The target was a carrier domain-containing protein from Pseudomonadota.

Target sequence: MADEAAIRDMILATLAEVNEEREEPFDLAPGPALILYGSGGVFDSMGLVNFLTTVEEKLEDDLGVTVSLTSEKAVSRKVSPFASVEALTGFVMEEIAEADGADTPLQAAAS

Starting minibinder sequence: SFAEDLREAVDRLGTDKDSIRRVIEELRDVLEELEREGSSSPRFPALMFLARLLLDVLEKQAKAGKIDPKDIERVKRVLERFVEELEAYENQ

Backbone model:
């Protein structure tokens, strides 16, 4: 079962990686509270797309989990997954839990 | 339909400026139609957000002096997902 701390650490490591490529690095000190996109966010539109697709790739490569972070489902949440690293981590954890249960949501029902 | 027109443009998307501008045109048409419909669907704000995000990305790429193929591949993946979701919205 995927560990929330491991997901959070992977997201933070990915932030550090993309920050190394930037001409003007953003401040990583906020850690899980770091705002990703929108007011106070560290990414512009292309930066967000690159970051989210990189996280998706790492989730699949390292954990074997397929999660879409740029879906209508992700964007329509009350708390945006892009509001902070913490919010993104929470969305990933919810998607992992749904995938484990949702592949047969009612198949275990008595026949 | 708007989703079919966008899908055709997205299928041809590459690093050339003409393919990028074609997708920009189709996304603008989608945005205009969504705004004209004035939908109260709970999916509408999400579709508008995604369309505007993608449009902003593509407009910057169209003006860039250098276009990284990996950036286009990633944008195309997000666009393909958006097209699927737009088709679902149209069929409600």
């Amino acid at each position: 079962m995927a560990d929330e701390a491991a997901i959070r650490d992977m997201i933070l490591a990915t932030l550090a990686e993309v920050n190394e490529e930037r001409e003007e690095p953003f401040d990583l000190a906020p850690g899980p509270a770091l705002i990703l996109y929108g007011s106070g966010g560290v990414f512009d539109s292309m930066g967000l797309v690159n970051f989210l697709t990189t996280v998706e790739e790492k989730l699949e490569d390292d954990l074997g989990v397929t999660v879409s972070l740029t879906s209508e489902k992700a964007v329509s949440r009350k708390v945006s997954p892009f509001a902070s690293v913490e919010a993104l981590t929470g969305f990933v954890m919810e998607e992992i839990a749904e995938a484990d249960g949702a592949d047969t949501p009612l198949q275990a029902a008595a026949s | 339909s708007f989703a079919e027109d966008l899908r055709e443009a997205v299928d041809r998307l590459g690093t050339d400026k003409d393919s990028i501008r074609r997708v920009i045109e189709e996304l603008r048409d989608v945005l205009e139609e969504l705004e004209r419909e004035g939908s109260s669907s709970p999916r509408f704000p999400a579709l508008m957000f995604l369309a505007r995000l993608l449009l902003d990305v593509l407009e910057k790429q169209a003006k860039a002096g250098k276009i990284d193929p990996k950036d286009i591949e990633r944008v195309k993946r997000v666009l393909e997902r958006f097209v699927e979701e737009l088709e679902a919205y149209e069929n409600q």

All structures, and all gains or losses in binding, were computed rather than measured.

## Mutant 1: L50K, R74W, R81E and E85M

In the starting binder, Leu50 lay against target Glu72 and Val75, and Glu85 against target Ser71 and Glu72. Binder Arg74 and Arg81 formed salt bridges with target Glu57 and Glu56, respectively. In the model, L50K, R74W, R81E and E85M together appeared to leave the binder far worse at binding, and the starting design remained the current lead.

No reliable bound structure emerged. Placing a charged lysine against a target valine may have been costly, but the four effects could not be separated.

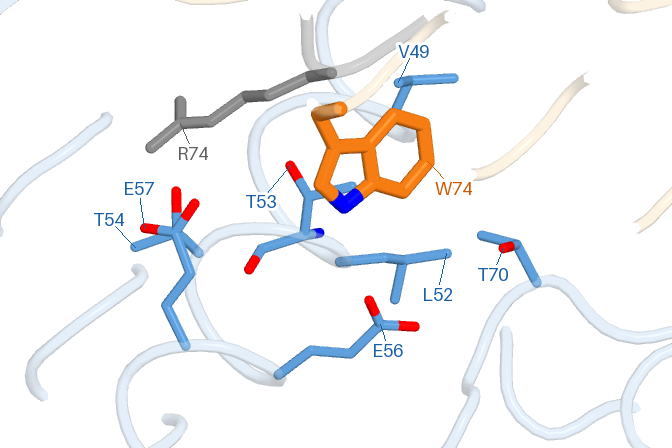
R74W overlaid on the earlier pose near target Thr53 and Glu57, with the old side chain gray, the new one orange and target residues blue. Here and below, any dashes link polar atoms that lie close in one sampled model; the text counts only contacts that most of the models share.

## Mutant 2: R43L, L53Y, V57P and D71E

Binder Arg43 paired with target Glu72, and Asp71 hydrogen-bonded to target Asn50. Binder Leu53 and Val57 between them covered target Tyr37, Ser45, Met46 and Leu48. The prediction was that R43L, L53Y, V57P and D71E greatly weakened binding, so none was kept.

The mutant could not be placed with confidence. Proline lacks the amide hydrogen that helical bonding requires and may have distorted the binder's third helix, although the other replacements could also have contributed.

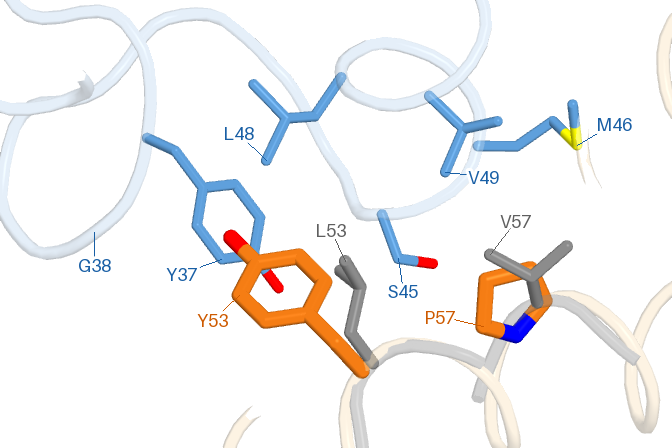
L53Y and V57P overlaid on the earlier pose beside target Tyr37, Ser45, Met46 and Leu48.

## Mutant 3: D71S and R74N

On the binder's fourth helix, Asp71 touched target Met46 and Asn50, while Arg74 reached target Asn50, Thr53, Thr54 and Glu57. The binder with D71S and R74N was a stronger predicted hit than the current lead and took its place.

Binder Ser71 preserved the aspartate's contacts, and Asn74 hydrogen-bonded to target Asn50 and Thr53. The salt bridge to target Glu57 passed to binder Lys70. Short polar side chains probably suited the hydrogen-bonding groups on this target helix, with less flexibility to surrender than arginine.

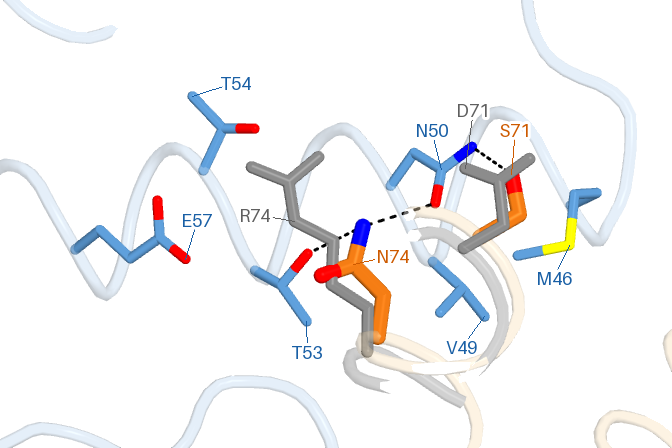
D71S and R74N facing target Met46, Asn50, Thr53 and Glu57.

## Mutant 4: K60L

Binder Lys60, on the third helix, only grazed target Ser45. K60L was predicted to give a better binder and was carried forward.

Leu60 settled against target Met46, and binder Val57 gained contact with target Val49, while the hydrogen bond from binder Asp56 to target Ser45 disappeared. Covering the nonpolar methionine with leucine apparently outweighed that loss.

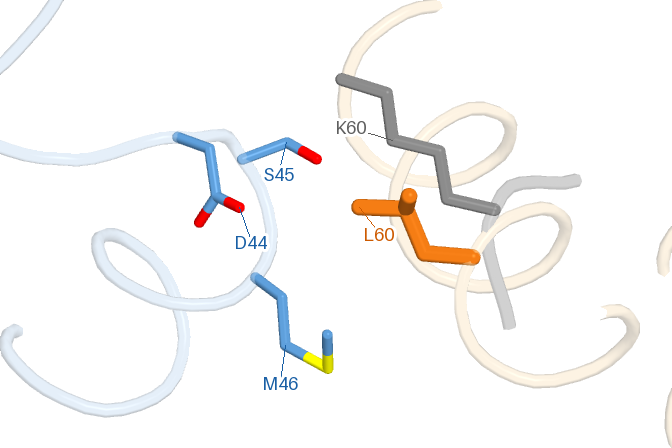
K60L beside target Asp44, Ser45 and Met46.

## Mutant 5: V57A, V75I, R81E and F82H

In the current lead, Val57 touched target Ser45, Met46 and Val49, and Val75 just brushed target Val49. Binder Arg81 paired with target Glu56 and contacted target Ser68 and Thr70, whereas binder Phe82 had no steady partner. Here V57A, V75I, R81E and F82H raised predicted binding, and all four entered the current lead.

Binder Ala57 still met target Ser45 and Met46, and Ile75 reached that methionine too. Binder Glu81 gave up the salt bridge but hydrogen-bonded to target Ser68 and Thr70 and touched target Ser71; His82 made no lasting contact. Elsewhere, binder Leu60 added contact with target Asp44, as did binder Ser71 with target Met46. A closer fit around the methionine was a plausible cause, though no single replacement could be credited.

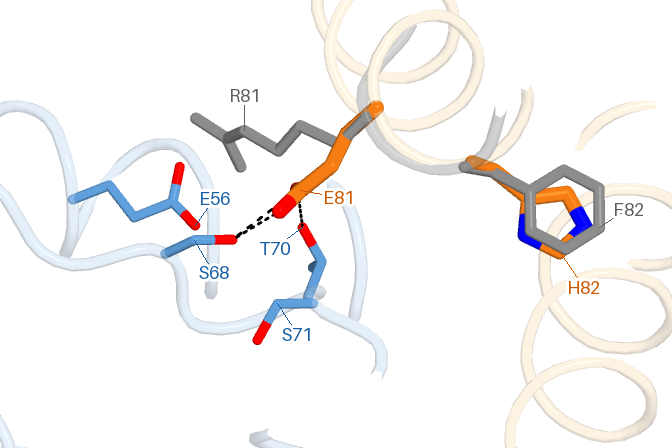
R81E and F82H with target Glu56, Ser68, Thr70 and Ser71.

## Mutant 6: P69A and R77K

Binder Pro69 had no stable target contact, while Arg77 formed salt bridges with target Glu56 and Glu57. Against the current lead, the mutant with P69A and R77K was computed to be roughly equivalent, and it was not adopted.

Ala69 likewise found no partner, and Lys77 retained the bridge to target Glu56. Either positive side chain seemed adequate beside this acidic patch.

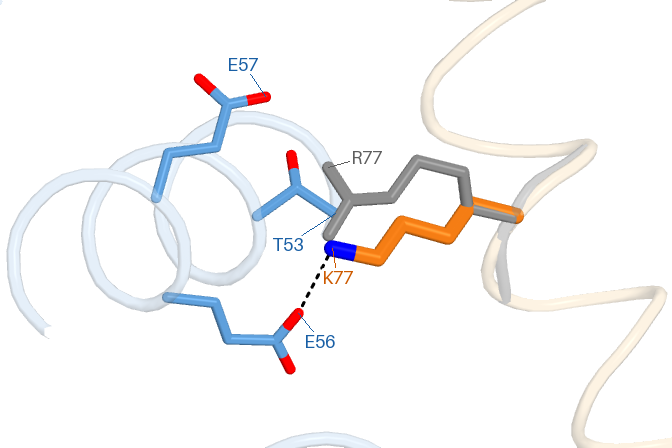
R77K near target Thr53, Glu56 and Glu57.

## Mutant 7: N74A

Binder Asn74 hydrogen-bonded to target Asn50 and Thr53. In the model, N74A appeared to leave the binder much worse at binding, and the asparagine stayed.

Ala74 still touched target Thr53, but the hydrogen bonds were gone. Because this replacement was made alone, it pointed to the amide as the important feature. That group can both donate and accept hydrogen bonds, which a methyl group cannot.

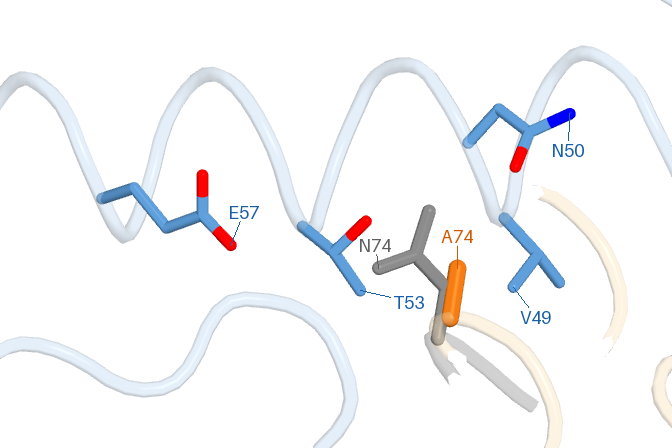
N74A opposite target Asn50 and Thr53.

## Mutant 8: A46L and K70F

Binder Ala46 sat against target Glu72 and Ser76, and Lys70 paired with target Glu57. A46L with K70F was expected to weaken binding severely, so the current lead stood.

No dependable pose was found. Leucine may have been too large for the alanine's space, and phenylalanine could not supply the lysine's salt bridge. Either could have accounted for the loss.

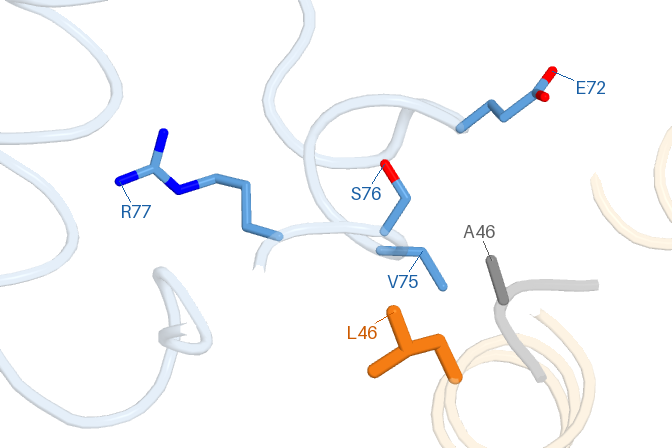
A46L beside target Glu72, Val75 and Ser76.

## Mutant 9: A46E and A57L

Two alanines on the binder's third helix faced the target, Ala46 at target Glu72 and Ser76 and Ala57 at target Ser45 and Met46. The binder with A46E and A57L was a far weaker predicted hit than the current lead and was set aside.

Its placement was uncertain. Both larger side chains could have held the helix away from the surface, and the new glutamate may also have repelled target Glu72.

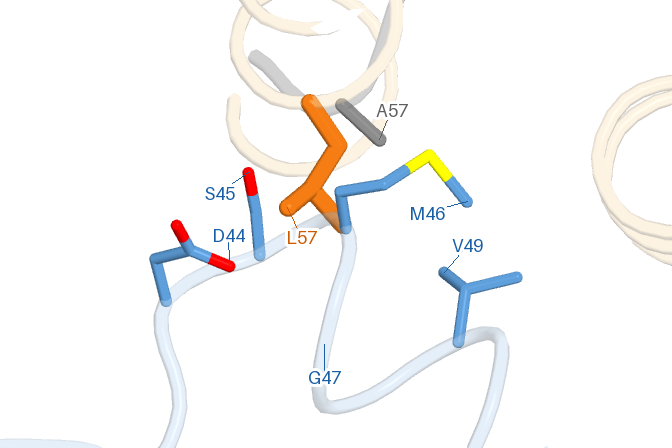
A57L overlaid on the earlier pose near target Ser45, Met46 and Val49.

## Mutant 10: A46F and L47D

Binder Ala46 and Leu47 both rested on target Glu72, with the alanine also meeting target Ser76. A46F and L47D were predicted to give a much worse binder and were not retained.

The model offered no trustworthy contacts. As in the preceding mutant, the likely difficulties were bulk at binder position 46 and added negative charge near target Glu72, though neither was tested alone.

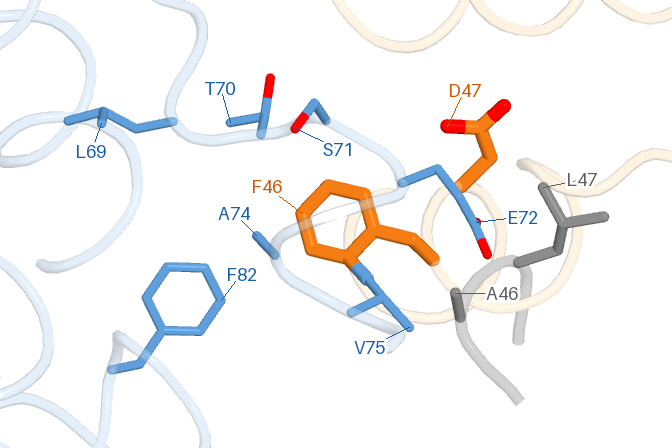
A46F and L47D near target Ser71, Glu72, Val75 and Phe82.

## Mutant 11: L47Q and L53R

Binder Leu47 touched target Glu72, while Leu53 nestled among target Tyr37, Ser45, Leu48 and Val49. Here L47Q and L53R sharply lowered predicted binding, and both leucines were kept.

No convincing complex resulted. Arginine probably fitted poorly in the largely nonpolar patch, where its charge would have had to shed water, although a contribution from the glutamine could not be excluded.

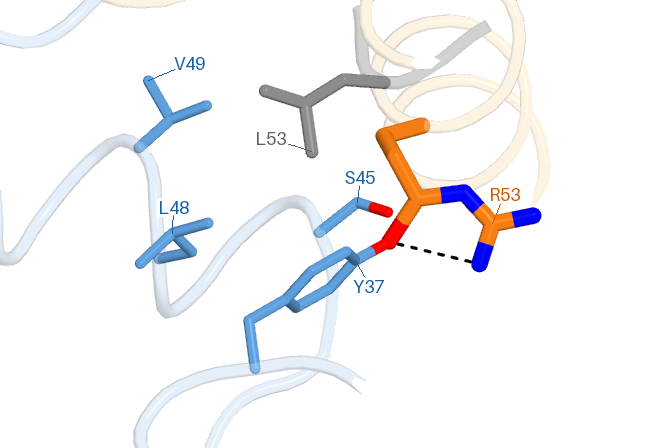
L53R among target Tyr37, Ser45, Leu48 and Val49.

## Mutant 12: E81Q

Binder Glu81 hydrogen-bonded to target Ser68 and Thr70 and lay against target Ser71. Compared with the current lead, E81Q was about equal in modelled binding, and the glutamate remained.

Gln81 reproduced the same contacts. This suggested that hydrogen bonding mattered more than negative charge along this hydroxyl-rich target loop.

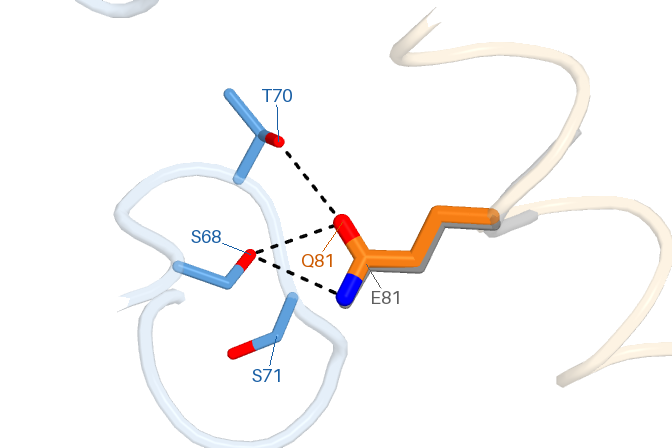
E81Q alongside target Ser68, Thr70 and Ser71.

## Mutant 13: Q61A

Binder Gln61 leaned on target Met46. In the model, Q61A appeared to leave binding neither appreciably better nor worse, and the current lead was unchanged.

Ala61 scarcely reached the methionine. The glutamine's contact was probably dispensable because binder Ala57, Leu60, Ser71 and Ile75 already surrounded that residue.

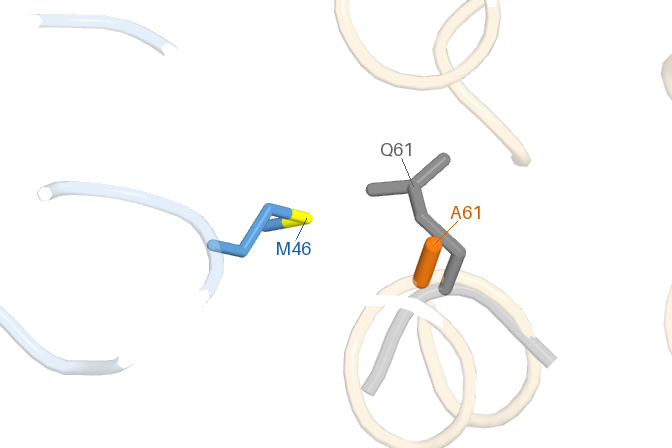
Q61A next to target Met46.

## Mutant 14: L53M and A57Y

Binder Leu53 contacted target Tyr37, Ser45, Leu48 and Val49, and Ala57, one helical turn away, met target Ser45 and Met46. The prediction was that L53M with A57Y weakened binding greatly, and the pair was dropped.

The bound arrangement could not be established. Methionine is a fairly conservative substitute for leucine, so crowding by tyrosine seemed the likelier cause. That reading agreed with the mutant containing A57L, but neither isolated position 57.

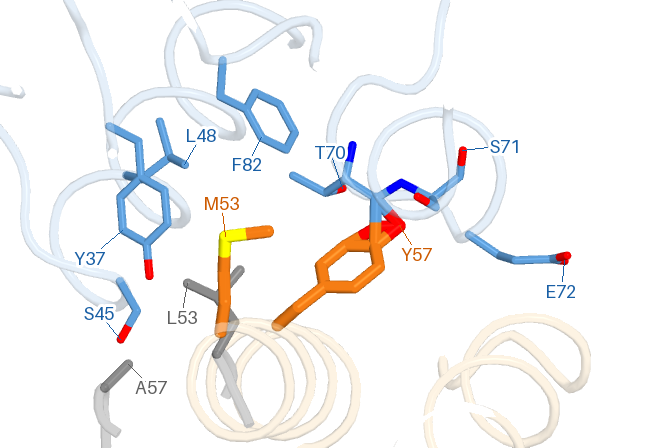
L53M and A57Y with target Tyr37, Ser45 and Leu48.

## Mutant 15: S71Y and E85Y

Binder Ser71 touched target Met46 and hydrogen-bonded to target Asn50. Binder Glu85 lay against target Ser71 and Glu72, bonding to the latter's backbone despite their like charges. The binder with S71Y and E85Y was a weaker predicted hit than the current lead and was not taken forward.

Tyr71 spread over target Met46, Val49 and Asn50, Tyr85 touched target Glu72, and binder Ile75 gained contact with target Val49. However, both replaced positions lost their hydrogen bonds, and binder Asn74 lost its bond to target Asn50. The added packing apparently failed to repay those polar interactions.

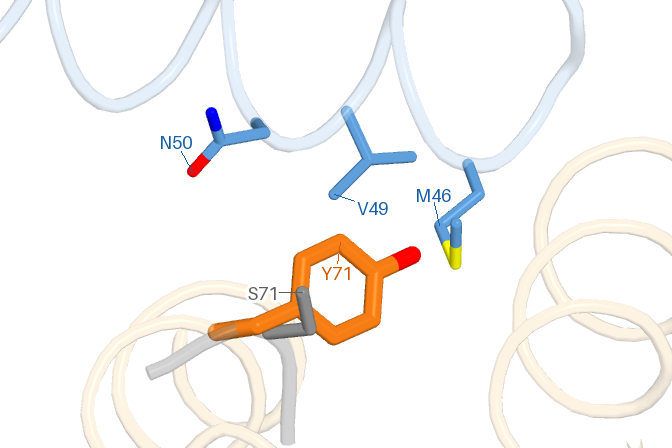
S71Y against target Met46, Val49 and Asn50.

## Mutant 16: L55A

Binder Leu55, on the third helix, made no persistent contact with the target. L55A was predicted to be an essentially neutral change and was not kept.

Ala55 also lacked a steady partner, presumably because this position lay off the binding face.

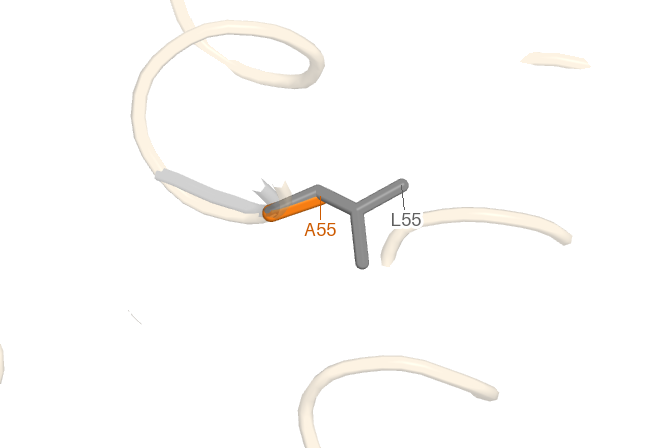
L55A, with no target residue near enough to be drawn.

## What the predictions favored

The best design was mutant 5, which carried V57A, K60L, D71S, R74N, V75I, R81E and F82H. It had a confidently modelled interface and was predicted to bind far better than the starting design.

Final sequence: SFAEDLREAVDRLGTDKDSIRRVIEELRDVLEELEREGSSSPRFPALMFLARLLLDALELQAKAGKIDPKSIENIKRVLEEHVEELEAYENQ

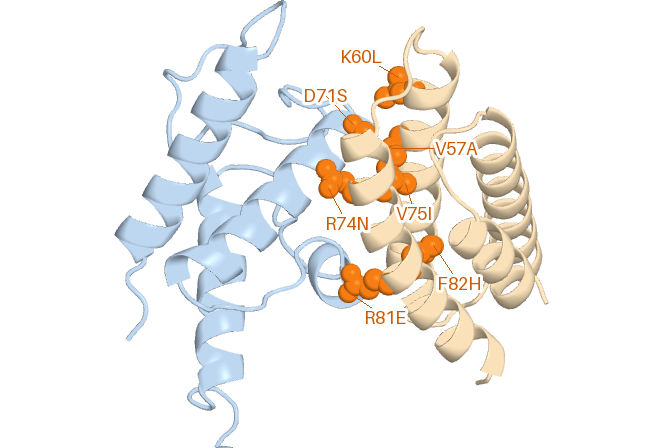
The final complex, with the target pale blue, the binder pale orange and side chains that differ from the start as orange spheres.

On the binder's third helix, the predictions favored a nonpolar face of carefully graded size. Phe49, Leu50 and Leu53 between them covered target Tyr37, Leu48, Val49, Val75 and Phe82, flanked by small alanines at binder positions 46 and 57. Binder Leu60, beneficial on its own, joined Ile75 of the fourth helix around target Met46.

Elsewhere on the binder's fourth helix, they favored polar partners: serine at 71 and especially asparagine at 74 for target Asn50 and Thr53, and glutamate or glutamine at 81 for target Ser68 and Thr70. Positive side chains at binder positions 43, 70 and 77 complemented target Glu72, Glu57 and Glu56, while positions 55, 61 and 69 tolerated alanine.

The predictions disfavored removing the hydrogen bonds at binder position 74. On the less direct evidence of combined replacements, they also disfavored bulk at 46 or 57, proline at 57, charge at 50 or 53, tyrosines at 71 and 85, and new acidic side chains near target Glu72.